# Residue replacements in a nanobody designed against a HEPN domain protein

Target, the HEPN domain protein from *Thermovibrio ammonificans*: MMSNHFRWEELLNTAKFLLKVSNSPLSTSLGNRQACYRTVCNRCYYAVFKNLEDYFRKVGVLSENSSHKELLTYVKGHYPKLFTKLKRLQTLRIAADYDRKVQITEKKASKALKLGEALLSELKKSNLTP

Starting nanobody, numbered sequentially along the chain: EVQLVESGGGLVQTGGSLRLSCTASGSIIRFVNMGWYRQVPGTQYELVAGATLKGNTKYEDSVKGRFTISRDNAKNTLYLQMNSLKPEDTGMYYCAGKEFFEDDLSWGQGTQVTVSS

All structures and binding outcomes here are computational predictions, and none comes from an assay.

## Trial 1: E99A + F100L

In the nanobody's CDR3, Glu99 only grazed target Glu122, while Phe100 lay against target Tyr55, Phe56, Tyr79, Leu82, Glu122 and Leu123. The variant ranked far worse than the starting design, which remained the parent sequence. No reliable pose emerged. Leucine probably filled this aromatic-rich patch less well than a phenyl ring, though E99A may have contributed.

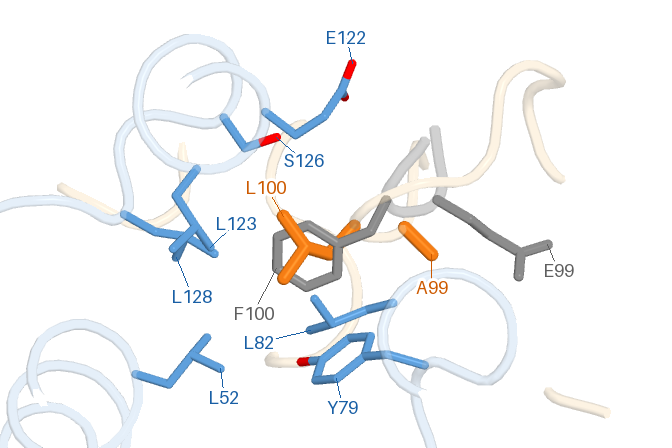
F100L and E99A near target Tyr79, Leu82, Glu122 and Leu123, with old side chains gray, new ones orange and target residues blue. Throughout, dashed lines are the polar contacts of just the one model drawn; the text follows the consensus of the predictions, so the two can differ.

## Trial 2: F101I + L105G

Phe101 of CDR3 contacted target Lys81, Leu82, Lys85, Ala118, Leu119 and Glu122, and its backbone hydrogen-bonded to Glu122. Binder Leu105 brushed target Thr129 and Pro130. These replacements were predicted to impair binding severely. The complex could not be modelled with confidence, perhaps because isoleucine lacks the ring's reach or because glycine loosened the loop.

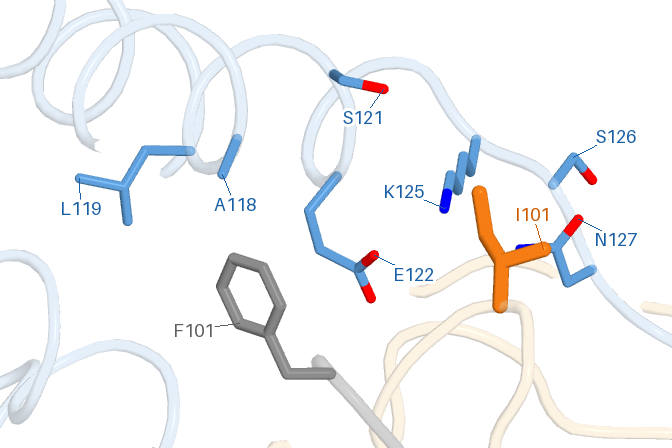
F101I overlaid on the parent pose beside target Ala118, Leu119 and Glu122.

## Trial 3: L53W + E99Y

Leu53 in CDR2 rested on target Val59, and binder Glu99 lay at the edge of the interface. With both replaced by aromatics, the design ranked far worse. Its placement was uncertain, so crowding by either large ring is only a possible explanation.

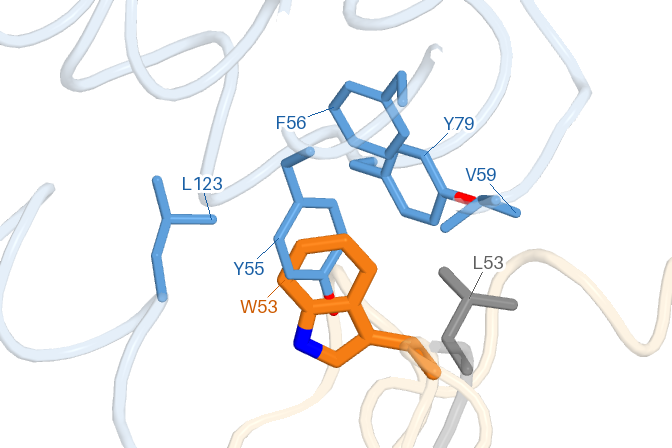
L53W overlaid on the parent pose near target Tyr55, Phe56 and Val59.

## Trial 4: K54M + E99Q

Lys54 in CDR2 leaned on target Tyr55, while binder Glu99 made only glancing contact with target Glu122. The modelled interface improved, and this variant became the parent sequence.

Met54 kept Tyr55 and also reached target Lys58 and Val59, whereas Gln99 remained peripheral. Methionine plausibly suited that partly nonpolar surface and removed a positive charge near Lys58. Glutamine may likewise have eased repulsion from Glu122, so neither replacement gets sole credit.

Elsewhere, binder Val32 gained contact with target Ser126, and binder Asn56 hydrogen-bonded to the target's Asn127 backbone. Binder Asn33 traded its Asn127 hydrogen bond and Leu128 contact for packing on Pro130, and framework Tyr37 lost its hydrogen bond to the target's Thr129 backbone.

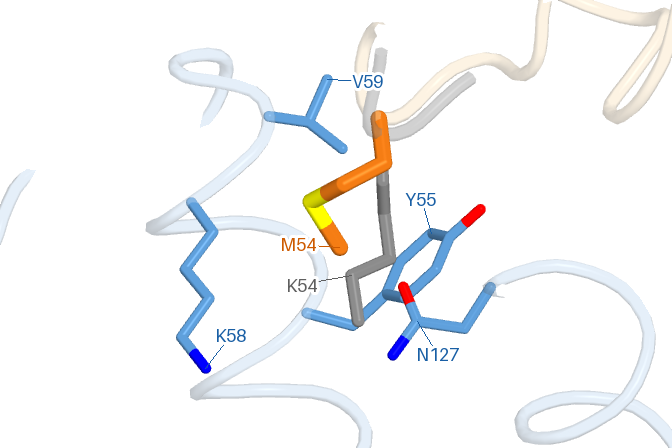
K54M with target Tyr55, Lys58, Val59 and Asn127.

## Trial 5: R30T + F100I

Arg30 in CDR1 skimmed target His78, Tyr79 and Pro80. Binder Phe100 occupied its aromatic-rich patch, now including target Ser126. The pair was predicted to be very harmful. No dependable pose was found. As with leucine earlier, an aliphatic side chain at 100 probably could not reproduce the ring's broad packing, although R30T was not tested separately.

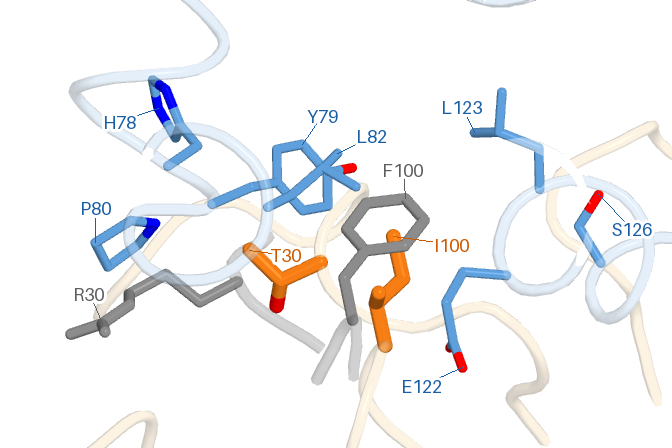
F100I and R30T with target His78, Tyr79, Pro80, Leu82 and Leu123.

## Trial 6: I29S + F101W

Ile29 in CDR1 touched target Val61 and His78 and made a backbone hydrogen bond to Tyr79. Binder Phe101 sat between the target helices carrying Leu82 and Leu119. The modelled interface deteriorated sharply, leaving no trustworthy pose. Serine may have given up useful nonpolar contact, or tryptophan may have been too large for the site.

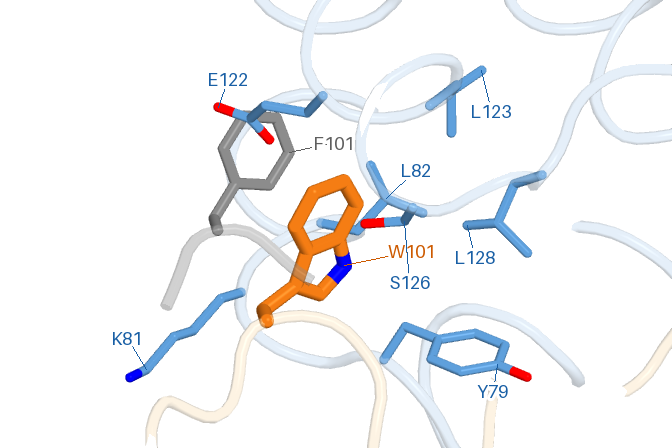
F101W near target Lys81, Leu82, Glu122 and Leu123.

## Trial 7: I29R + V32A

Both positions lay in CDR1, with Ile29 against target Val61 and His78 and Val32 against target Ser126. This design ranked far below the parent sequence. It could not be placed confidently. Arginine put a charge where a hydrophobic group had packed and alanine shortened a contacting side chain, either of which could have unsettled the loop.

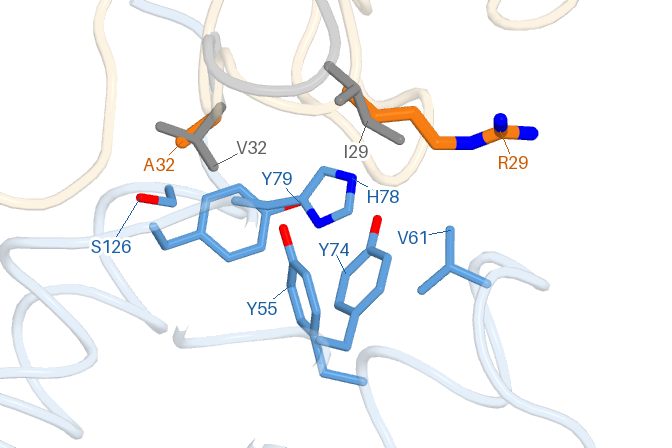
I29R and V32A with target Val61, His78, Tyr79 and Ser126.

## Trial 8: V32L + T57Y

Binder Val32 met target Ser126, and Thr57 in CDR2 scarcely reached target Thr129. Binding was predicted to be strongly impaired.

Leu32 packed on target Glu122 instead, and Tyr57 found no steady partner. Binder Asn33 moved from Pro130 to Leu128, while binder Tyr37 and Thr52 picked up Pro130 and Ser126, respectively. The Met54 contact with target Val59 and the Asn56 hydrogen bond were lost. The larger side chains seem to have shifted the nanobody at the expense of CDR2's fit.

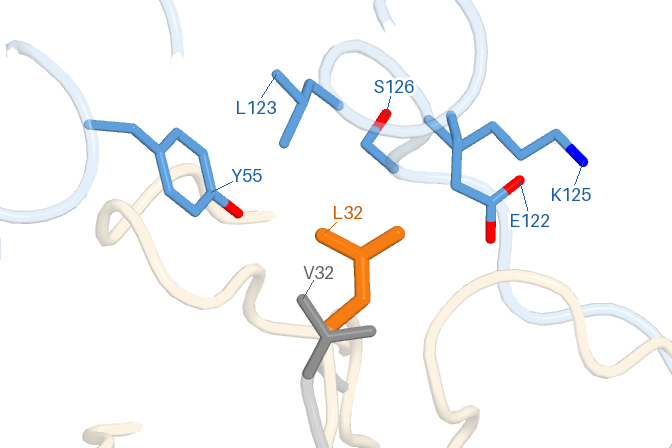
V32L near target Glu122, Lys125 and Ser126.

## Trial 9: N33D + F100H

Asn33 in CDR1 lay on target Pro130, and binder Phe100 covered the patch around target Phe56 and Leu123. Predicted binding was greatly impaired, and the model settled on no clear pose. Histidine is aromatic but smaller and more polar, a likely mismatch for that patch. The new charge on Asp33 could also have been costly.

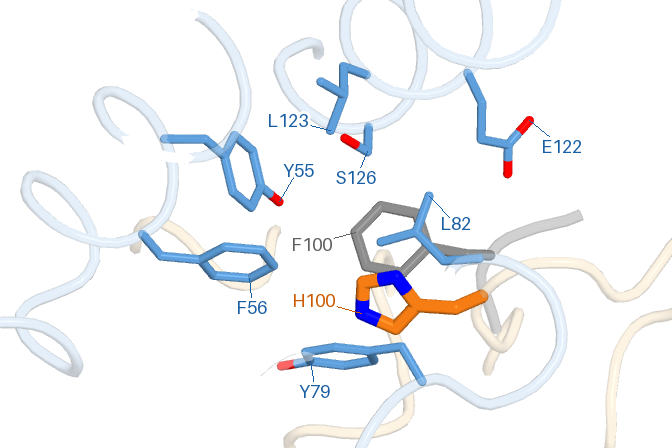
F100H overlaid on the parent pose among target Tyr55, Phe56, Tyr79 and Leu123.

## Trial 10: R30P + V32A

Binder Arg30 lightly touched the target from His78 to Pro80, and binder Val32 contacted Ser126. The result ranked far worse and had no credible pose. Proline may have distorted CDR1, but V32A had also appeared in trial 7, so losing the valine's packing was another candidate.

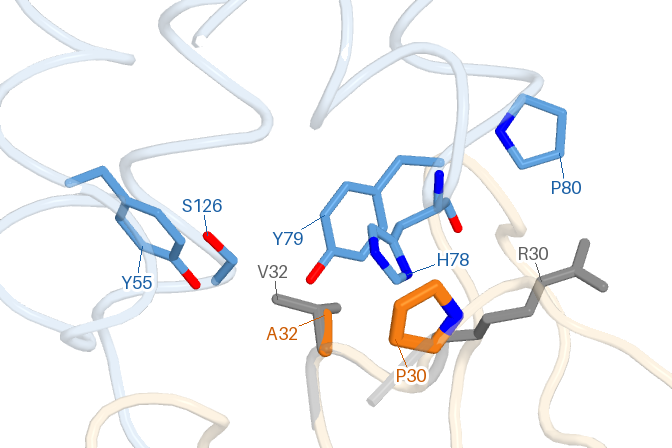
R30P and V32A overlaid on the parent pose near target His78, Tyr79, Pro80 and Ser126.

## Trial 11: F100Y + F101R

The adjacent CDR3 phenylalanines shared target Leu82 and Glu122 and together made the broadest contacts in the interface. Replacing both was predicted to be highly harmful. The binding orientation became uncertain. Tyrosine's hydroxyl may have lacked room or a partner, and arginine would have brought positive charge near target Lys81 and Lys85.

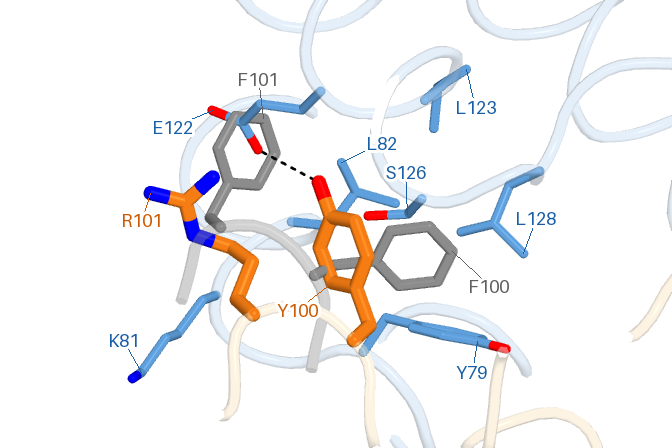
F100Y and F101R with target Tyr79, Lys81, Leu82, Glu122 and Leu123.

## Trial 12: N33F + M54K

Binder Asn33 contacted target Pro130, while binder Met54 spanned target Tyr55, Lys58 and Val59. The modelled interface deteriorated badly, and no convincing pose remained. Lys54 had been compatible with a defined pose in the starting design, which casts more suspicion on the bulky Phe33, though the reversion may have added to the cost.

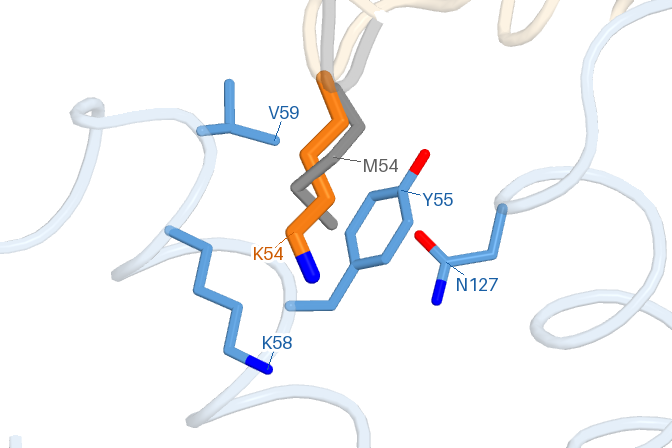
M54K overlaid on the parent pose beside target Tyr55, Lys58 and Val59.

## Trial 13: L53I + K58H

In CDR2, Leu53 packed against target Tyr55 and Val59, and the binder's Lys58 just reached target Thr129 and Pro130. The variant ranked far worse. Ile53 kept the same partners, and His58 made no stable contact. Such small contact changes do not explain so large a drop.

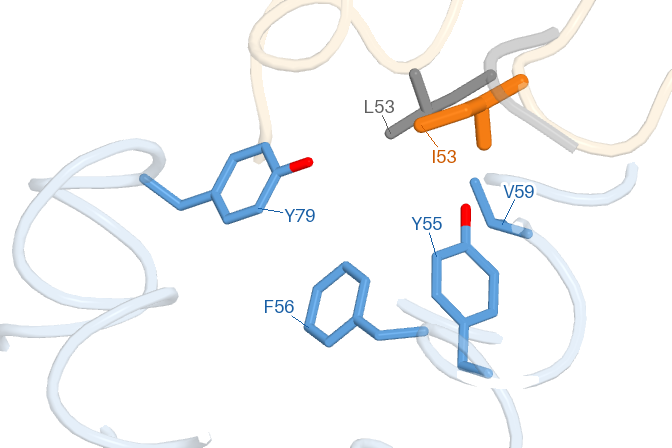
L53I with target Tyr55, Phe56, Val59 and Tyr79.

## Trial 14: K98R + D103T

Lys98 in CDR3 formed a salt bridge with target Glu122, whereas binder Asp103 had no steady target contact. Together the replacements were predicted to improve binding, and both were carried into the new parent sequence.

Arg98 preserved the salt bridge and added packing on target Lys125, despite their like charges. Its broad guanidinium group may have offered enough extra contact to offset the repulsion. Thr103 stayed off the target, but could have helped through loop shape or the removal of a negative charge.

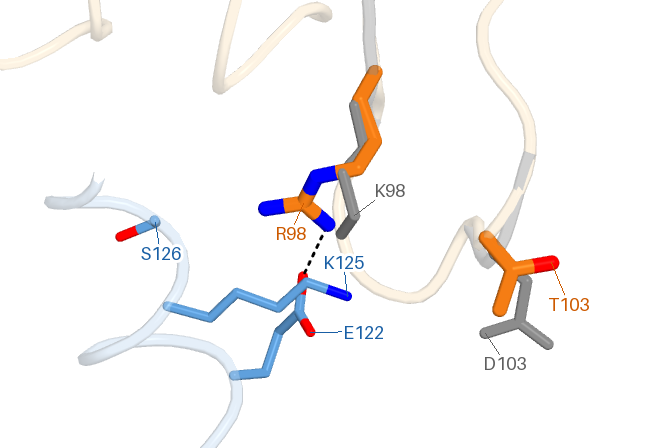
K98R and D103T with target Glu122, Lys125 and Ser126.

## Trial 15: G35V + R98F

Gly35 at the end of CDR1 had no lasting contact with the target, while binder Arg98 engaged target Glu122 and Lys125. This combination was predicted to be severely harmful and gave no reliable pose. Phenylalanine could not form the salt bridge, and valine may have crowded a position that previously had no side chain.

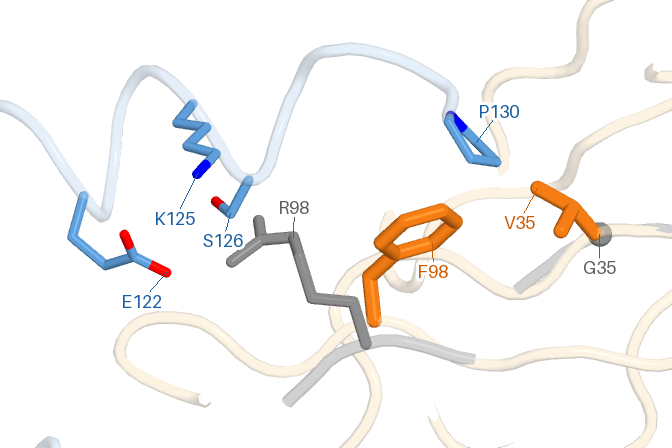
R98F and G35V overlaid on the parent pose near target Glu122, Lys125 and Pro130.

## Trial 16: R30K + V32F

Binder Arg30 sat at the fringe of target His78, Tyr79 and Pro80, and binder Val32 rested on Ser126. The design ranked much worse than the parent sequence.

Lys30 still grazed His78 and Tyr79, and Phe32 still met Ser126. However, binder Ile29 lost target His78, and binder Arg98 lost its Glu122 salt bridge and drew away from the charge of Lys125. The larger ring may have displaced its neighbors.

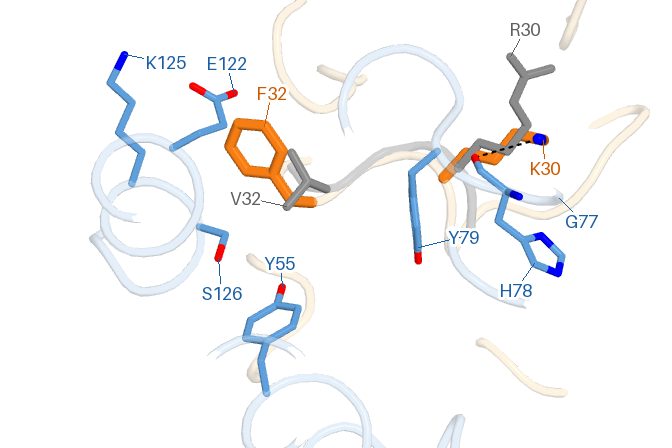
V32F and R30K with target His78, Tyr79, Glu122 and Ser126.

## What this target wants from a binder

The best design came from trial 14 and carried K54M + K98R + E99Q + D103T. It ranked better than the start and had a confidently modelled interface.

Final sequence: EVQLVESGGGLVQTGGSLRLSCTASGSIIRFVNMGWYRQVPGTQYELVAGATLMGNTKYEDSVKGRFTISRDNAKNTLYLQMNSLKPEDTGMYYCAGRQFFETDLSWGQGTQVTVSS

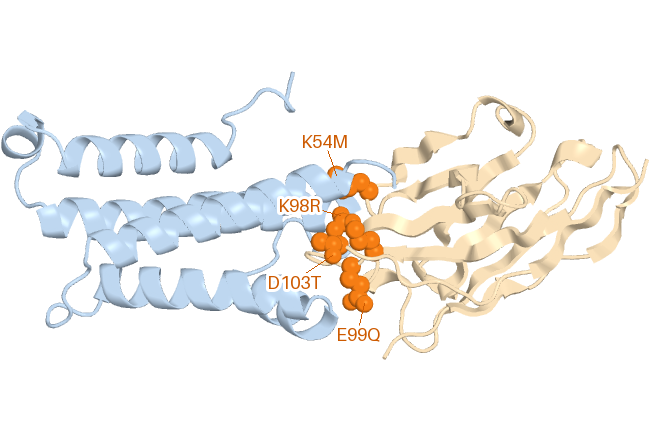
The final complex, with the target pale blue, the binder pale orange and the side chains that differ from the start as orange spheres.

The predictions favored phenylalanine at binder positions 100 and 101, the first against target Tyr55, Phe56, Tyr79 and Leu123, the second against Leu82, Ala118, Leu119 and the nearby lysines. Beside them, they favored a positive residue at 98 to pair with target Glu122, with arginine and neutral residues at 99 and 103 in the best design.

Around that core, the preferred pattern was nonpolar and moderate in size: binder Leu53 and Met54 on target Tyr55 and Val59, Ile29 on His78, and Val32 on Ser126. Binder Asn33 and Asn56 supplied hydrogen bonds to the target backbone at Leu128 and Asn127, respectively.

The predictions argued against replacing either phenylalanine, even with another aromatic, as well as removing the charge at 98, resizing Val32, making 29 polar, or adding bulk at 33 or 53. Because every trial paired replacements, these preferences are inferences, best supported at 100, 101 and 32, where several different variants all ranked far worse.